# Nanobody Design Review: Endoribonuclease HigB

The target is the endoribonuclease HigB, and the starting point is a nanobody. Residues are numbered sequentially along each chain as shown.

Target sequence: MIESFRNKALKRYWTKGDEKGLRADWRLRIKIILDAIEVAHSPEELDIIGFGFHALTGDKNGRYAITVSRNWRITFGWHNSDAIDLDLEDYHGK

Starting nanobody sequence: QVQLQESGGGLVQPGGSLRLSCAASGTTISNRILGWYRQAPGKERELVASIVPLDFTGYAESVEGRFTISRDNVKNTLYLQMNSLKPEDTAMYYCRDQRSNSWGQGTQVTVSS

A model of the two together, with the target as the first chain:
């Protein structure tokens, strides 16, 4: 289950259905990703074709990323069966 | 306990079609992350198709355009429609529920003339 957010636009969308803070051409993709995260009990369940799922390293160890667009990712941590601290980050391909 | 049972495999000529079924019990498959995998002799099991909530689907490059994953939430069954089959598609095919890490027993698909 999704427990917490770093990104306010994702939080408003998820908790209130308010998608105004999300870019219009990403809204369906973000909805698909969040619905999958909500039903997952472990991050490994999200390692599926088309998500670009991977674990982050270094100072972001324990976090994961799923692709929204070429340069943008939903990132999140994991605790027990819950996704925590969801964020929307500009990855820049680096 | 989640149980999965594959069926619909068989012997088919190149260019033929098969539809695999995966009947689930012990859970409903709605809002689940599900996949079809295959394993040829001497090879590792590989993911060929996946489906997530809102029926977003993904396919391995080797099967894209030829295979279609779908589910029927009323019948609690996952499907794999396989068209334009090639000898390299010969394998044991398994369905998997990502949450429980449950696998079926598999169904053999053999493509040869």
């Amino acid at each position: 289950m999704i427990e917490s957010f770093r990104n306010k636009a994702l939080k408003r969308y998820w908790t209130k259905g308010d998608e105004k803070g999300l870019r219009a051409d990403w809204r369906l993709r973000i909805k698909i990703i969040l619905d999958a995260i909500e039903v997952a009990h472990s991050p490994e369940e999200l390692d599926i074709i088309g998500f670009g799922f991977h674990a982050l390293t270094g100072d972001k160890n324990g976090r994961y990323a799923i692709t929204v667009s070429r340069n943008w990712r939903i990132t999140f941590g994991w605790h027990n069966s819950d996704a925590i601290d969801l964020d929307l980050e500009d990855y820049h391909g680096k | 306990q989640v149980q999965l049972q594959e069926s619909g495999g068989g012997l088919v000529q190149p260019g033929g079609s098969l539809r695999l079924s995966c009947a689930a019990s012990g859970t409903t498959i709605s809002n689940r992350i599900l996949g079809w995998y295959r394993q040829a002799p001497g090879k590792e099991r590989e993911l060929v198709a996946s489906i997530v909530p809102l029926d977003f689907t993904g396919y391995a490059e080797s099967v894209e355009g030829r295979f279609t994953i779908s589910r029927d939430n009323v019948k609690n069954t996952l499907y794999l429609q396989m068209n334009s089959l090639k000898p390299e598609d010969t394998a044991m095919y398994y369905c998997r529920d990502q949450r429980s890490n449950s696998w079926g027993q598999g169904t053999q698909v053999t493509v040869s003339s």

All structures and outcomes below are computed, not measured: they come from a model's own scoring of the interface, and no binding was tested.

## S50R

The first swap was in CDR2 of the nanobody, where S50 made only slight contact with the target's I48 and I49. Arginine replaced this small polar residue with a long, charged one. By the model, the mutant was far less likely to bind than the starting design, which remained the reference. No trustworthy binding arrangement was predicted, so there are no new contacts to read. A plausible reason is size: a long side chain may not fit where serine sat close to the target.

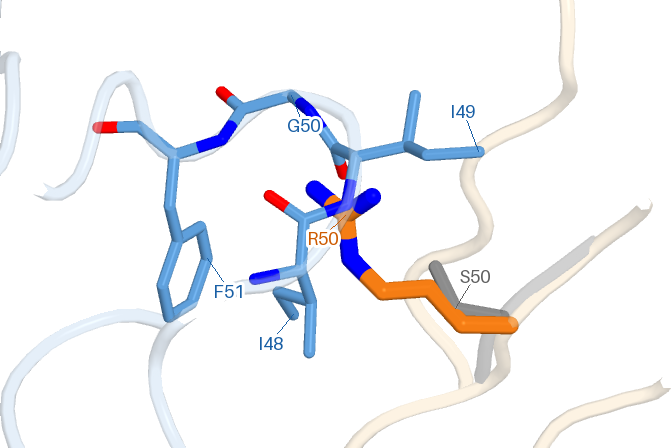
S50R laid onto the earlier design's pose, with the old side chain in gray, the new one in orange and target residues I48, I49, G50 and F51 in blue. Dashes in these pictures mark polar contacts in a single prediction; a bond that most other predictions lack is treated as absent in the text.

## R99Y

R99, in CDR3, had a side-chain hydrogen bond to the backbone of the target's V39 and lay against H41 and E45. Tyrosine keeps some polarity but gives up the positive charge. The mutant came out far behind in the prediction, and the reference stood. The model did not settle on a pose it trusted. The likely loss is the positive charge beside the acidic E45.

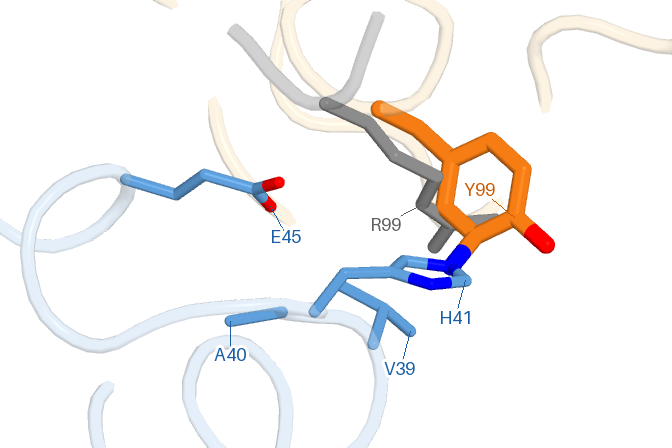
R99Y in close-up, with target residues V39, A40, H41 and E45.

## Q98W

Next to R99 in CDR3, Q98 rested against the target's E45. Tryptophan put a large aromatic ring in place of a medium-sized polar chain. Predicted affinity was plainly lower, so Q98 stayed. The prediction was too uncertain to show what W98 would touch. Its bulk may have been hard to fit beside E45.

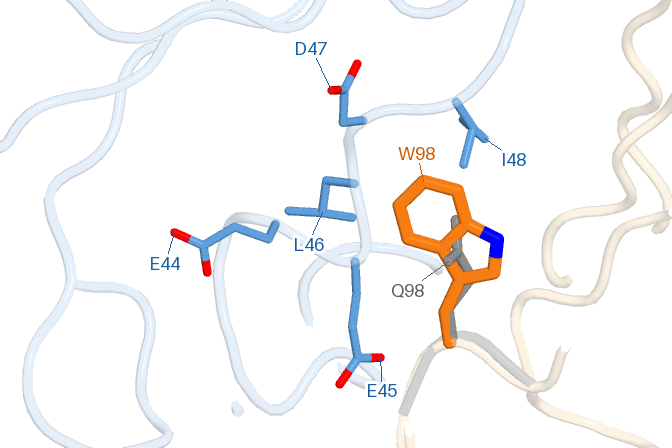
Q98W laid onto the earlier design's pose, with target residues E44, E45, L46, D47 and I48.

## G58A

G58 sits in CDR2 and made only light contact with I49 of the target. Alanine adds a single methyl group, about the smallest change available here. Even so, the mutant scored below the reference in the prediction, by a clear margin, and was not carried forward. The modelled pose was unreliable and offers no contacts to compare. Glycine allows backbone shapes that other residues resist, and this loop may depend on that freedom.

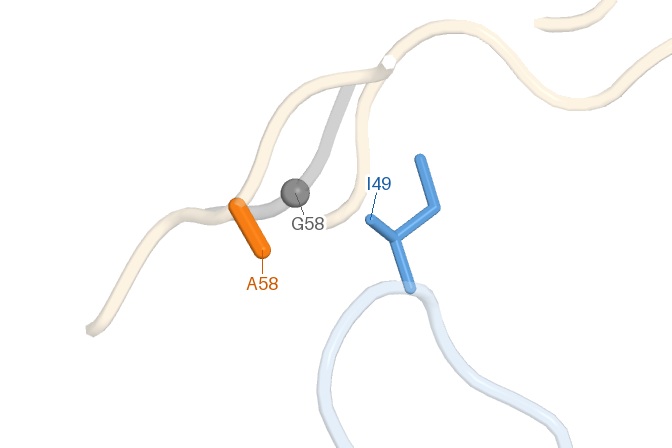
G58A in close-up, with target residue I49.

## R99W

This swap returned to R99, still hydrogen-bonded to the V39 backbone and resting on H41 and E45. Tryptophan offered a larger aromatic surface than tyrosine, again without the charge. By the model, it was far less likely to bind, and the reference did not change. Once more the interface could not be placed with confidence. As with R99Y, the missing positive charge near E45 is the simplest explanation.

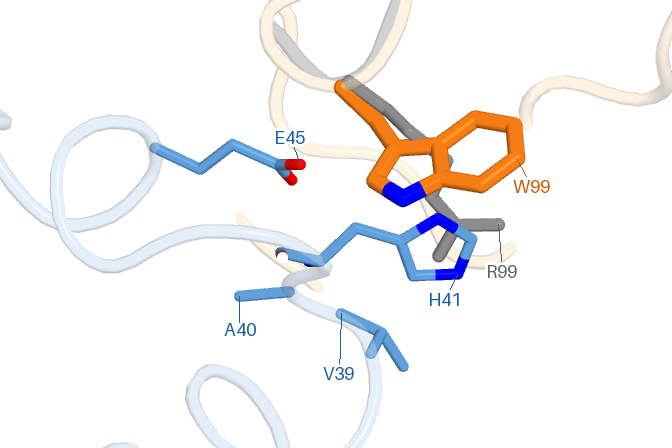
R99W laid onto the earlier design's pose, with target residues V39, A40, H41 and E45.

## P53I

P53, in CDR2, lay against the target's D35, A36 and V39, all on a helix. Isoleucine is also hydrophobic, but it lacks the ring that stiffens proline's backbone. The mutant fell far behind in the prediction, leaving P53 in place. No dependable set of contacts emerged. Since greasy character was kept, the lost rigidity is a reasonable suspect.

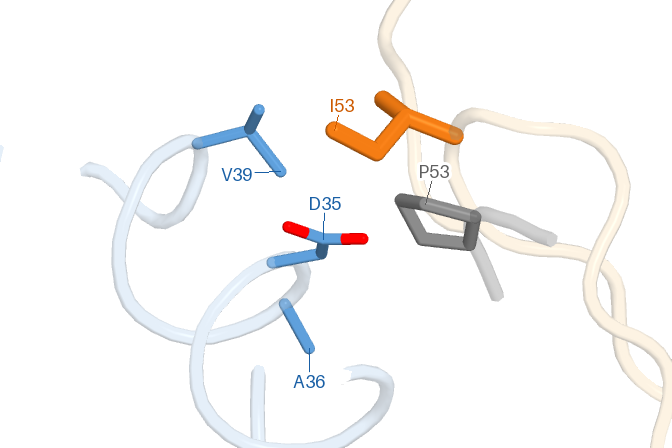
P53I in close-up, with target residues D35, A36 and V39.

## L54Y

Also in CDR2, L54 covered the target's K31 and I32. Tyrosine swapped a compact, flexible hydrophobic chain for a flat ring with a hydroxyl. It came out behind in the prediction, though not among the steepest drops, and the reference kept its leucine. The model gave no pose firm enough to interpret. The rigid ring may suit this spot less well than a flexible chain.

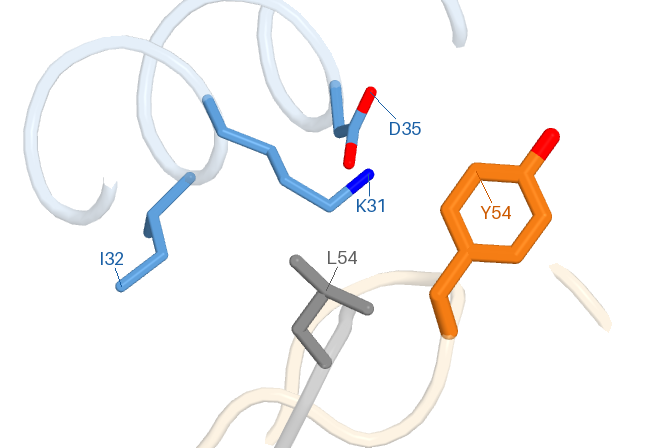
L54Y in close-up, with target residues K31, I32 and D35.

## Q98G

Here Q98, which rested on the target's E45, lost its side chain altogether. The mutant scored far above the reference in the prediction and replaced it, so G98 was carried forward. Only a slight contact with E45 remained. The gain therefore did not come from new contacts at this position. Removing bulk may have let the loop sit more comfortably, which also fits the poor showing of the larger tryptophan.

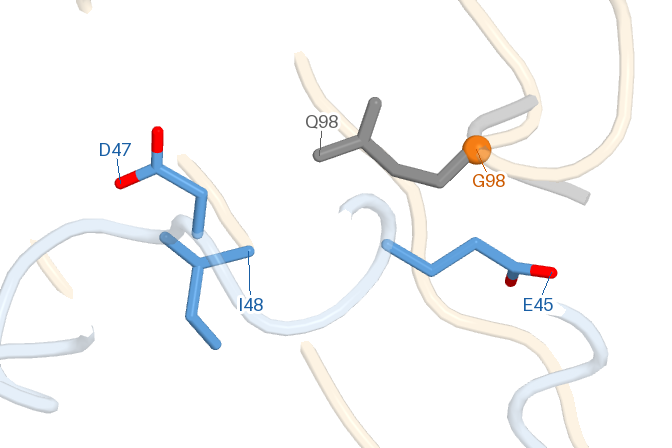
Q98G in close-up, with target residues E45, D47 and I48.

## Y59S

With G98 in place, the next swap was at Y59 in CDR2, which only grazed the target's I49. Serine is much smaller and keeps a hydroxyl. This mutant was more likely to bind, by the model, and became the new reference, carrying G98 and S59. S59 itself still made only slight contact with I49, but nearby S50 gained a side-chain hydrogen bond to the backbone of I49. The smaller neighbor may have given S50 room to make it.

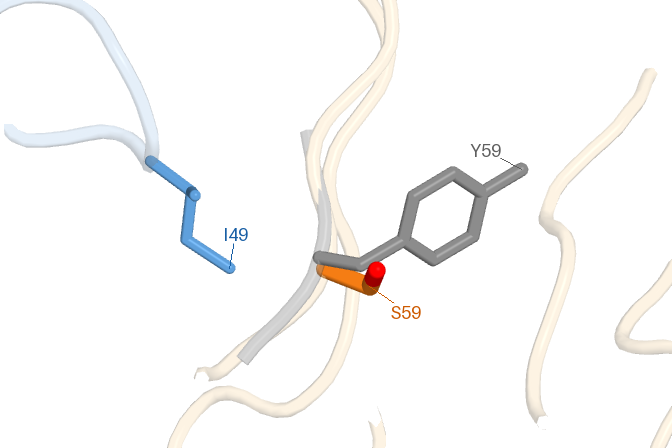
Y59S in close-up, with target residue I49.

## I33F

I33, in CDR1, lay against the target's V39 and E45. Phenylalanine kept the position hydrophobic but made it larger and aromatic. Predicted affinity was far lower, and I33 was retained. The model could not commit to a binding mode, so the cause cannot be read from contacts. A flat ring may simply not fit where the branched isoleucine did.

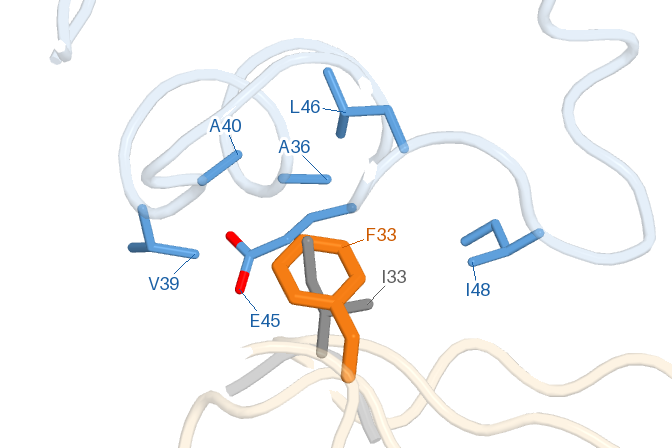
I33F on the design carrying G98 and S59, with target residues A36, V39, A40, E45, L46 and I48.

## S59F

This swap put a large aromatic residue at position 59, where serine lightly touched the target's I49. The mutant scored below the reference in the prediction, a plain loss, so S59 stayed. F59 made no more of I49 than serine had. Meanwhile S50 lost both its contact with I48 and its hydrogen bond to the I49 backbone. The larger ring probably disturbed S50, consistent with the improvement seen when tyrosine was removed here.

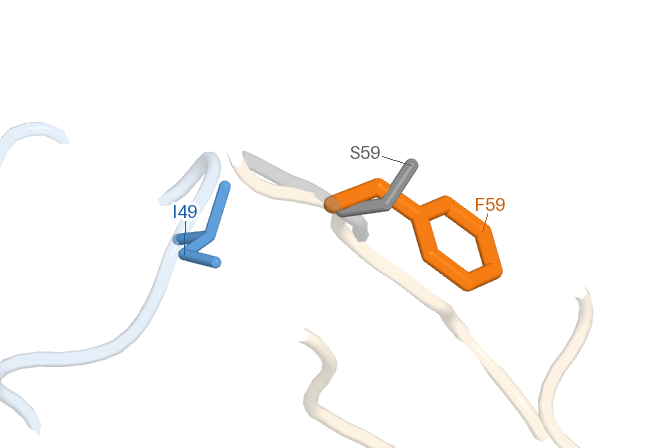
S59F in close-up, with target residue I49.

## G98K

G98 in CDR3 had only slight contact with the target's E45. Lysine brought a long, positively charged chain to an acidic neighborhood. The mutant nevertheless came out far behind in the prediction, and G98 was kept. In the modelled pose, K98 hydrogen-bonded through its side chain to the backbones of E44 and D47 and lay against E45. These added contacts do not explain the drop. Size may again be the problem, since glycine also outscored glutamine.

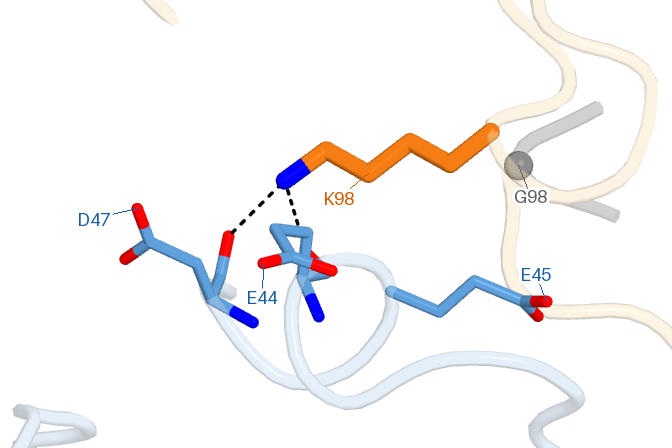
G98K in close-up, with target residues E44, E45 and D47.

## L54K

L54 in CDR2 was still seated on K31 and I32 of the target. Lysine exchanged its hydrophobic end for a positive charge. The prediction was essentially level with the reference, so leucine stayed. K54 formed a salt bridge with D35, while F56 of the nanobody lost its contact with F51. The new charge pairing may have been offset by the lost hydrophobic contact.

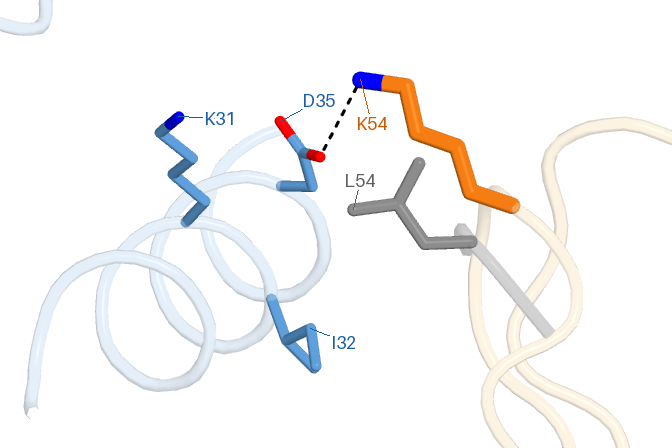
L54K in close-up, with target residues K31, I32 and D35.

## V52T

V52, in CDR2, sat against the target's I48. Threonine is similar in size but more polar. The mutant came out ahead in the prediction and became the reference, now carrying G98, S59 and T52. T52 made only light contact with I32, I48 and F51. Around it, I33 gained I48, L54 gained D35 and F56 gained G50, while P53 lost D35. The benefit may come from this resettling of neighbors more than from threonine itself.

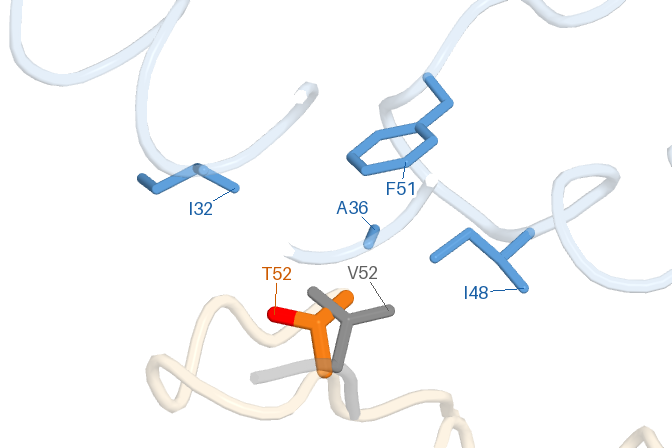
V52T in close-up, with target residues I32, A36, I48 and F51.

## I33F on the T52 design

The same swap was made again on the new reference, where I33 now touched A36, V39, E45 and I48 of the target. Phenylalanine was less likely to bind, by the model, and the reference was unchanged. F33 reached A40 and L46 as well as A36, V39 and E45, but gave up I48. L47 gained I48, yet L54 lost K31 and I32, and F56 lost G50. The larger ring may have gained local contact at the expense of CDR2.

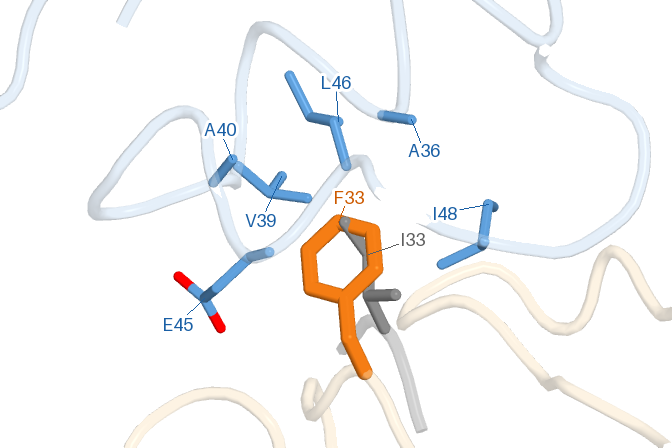
I33F on the design carrying G98, S59 and T52, with target residues A36, V39, A40, E45, L46 and I48.

## I33L

Leucine at position 33 has the same atoms as isoleucine but branches at a different point. I33 still touched A36, V39, E45 and I48. Predicted affinity was lower by a clear margin, and isoleucine remained. L33 kept A36, V39 and E45 but lost I48, as did S50, while T52 gained F51. With size and hydrophobicity matched, the shape of the side chain is the likely difference.

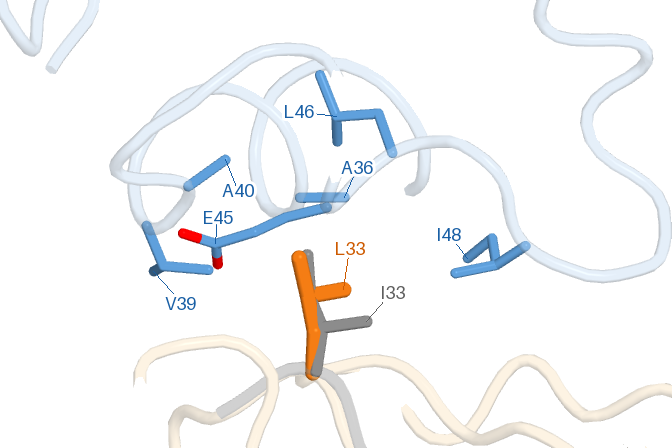
I33L in close-up, with target residues A36, V39, A40, E45, L46 and I48.

## G58F

G58 in CDR2 still only brushed the target's I49. Phenylalanine tested a large hydrophobic group there. It scored far below the reference in the prediction and was not kept. F58 did reach I49, G50 and F51, and L47, P53 and F56 each gained a contact. However, S50 lost its hydrogen bond to the I49 backbone, L54 lost I32 and F56 lost G50. The bulk may have displaced better-placed neighbors.

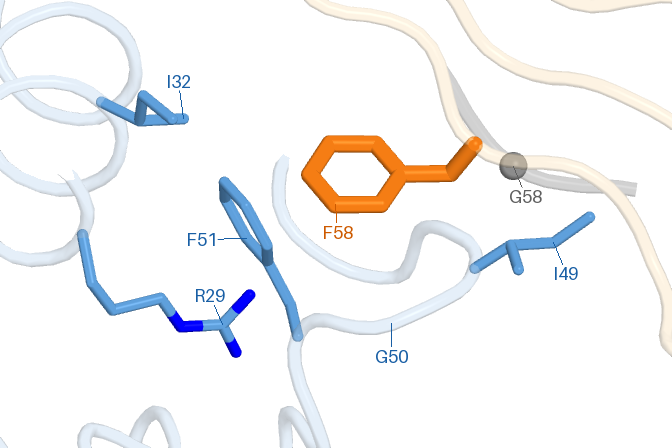
G58F in close-up, with target residues R29, I32, I49, G50 and F51.

## The final design

The best design is the one carrying Q98G + Y59S + V52T, predicted to bind far better than the start, with a confidently modelled interface.

Final nanobody sequence: QVQLQESGGGLVQPGGSLRLSCAASGTTISNRILGWYRQAPGKERELVASITPLDFTGSAESVEGRFTISRDNVKNTLYLQMNSLKPEDTAMYYCRDGRSNSWGQGTQVTVSS

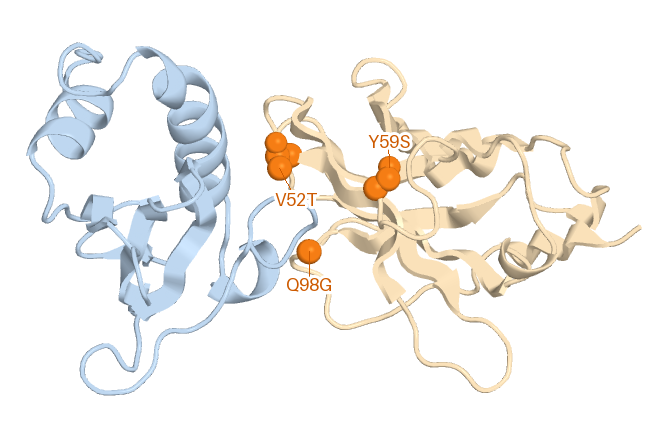
The whole final complex, with the target in pale blue, the nanobody in pale orange and the side chains that differ from the start as orange spheres.

## What HigB wants from a binder

The predictions favor a hydrophobic surface along the target's helix from K31 to V39 and the loop from I48 to F51. In the final model, L54 covers K31, I32 and D35, P53 meets V39, F56 meets I32, G50 and F51, and L47 meets I49. F56 and L47 were never varied, so their importance is inferred from contacts alone.

Position 33 favors isoleucine: its branched shape reaches A36, V39, E45 and I48, and neither leucine nor phenylalanine matched it. Position 53 favors proline over isoleucine, the only alternative tried. Position 54 is more tolerant, with lysine about level with leucine, but tyrosine fell behind.

Position 99 favors arginine, which in the final model hydrogen-bonds to H41 and the V39 backbone and sits beside E45. Both uncharged aromatic replacements did far worse.

Several positions call for restraint. Serine at 50 can hydrogen-bond to the I49 backbone, and arginine there was strongly disfavored. Position 59 favors serine over tyrosine or phenylalanine, and 58 favors glycine over even alanine. At 98, glycine outscored glutamine and lysine, while tryptophan fell below glutamine. Threonine at 52 was preferred to valine, though its own contacts are slight.

What to avoid, then, is bulk at 50, 58, 59 and 98, even when it adds contacts, as G58F and G98K did. One open question is D97, whose negative charge lies close to the target's E45. No swap was tried there, so whether changing it would help is unknown.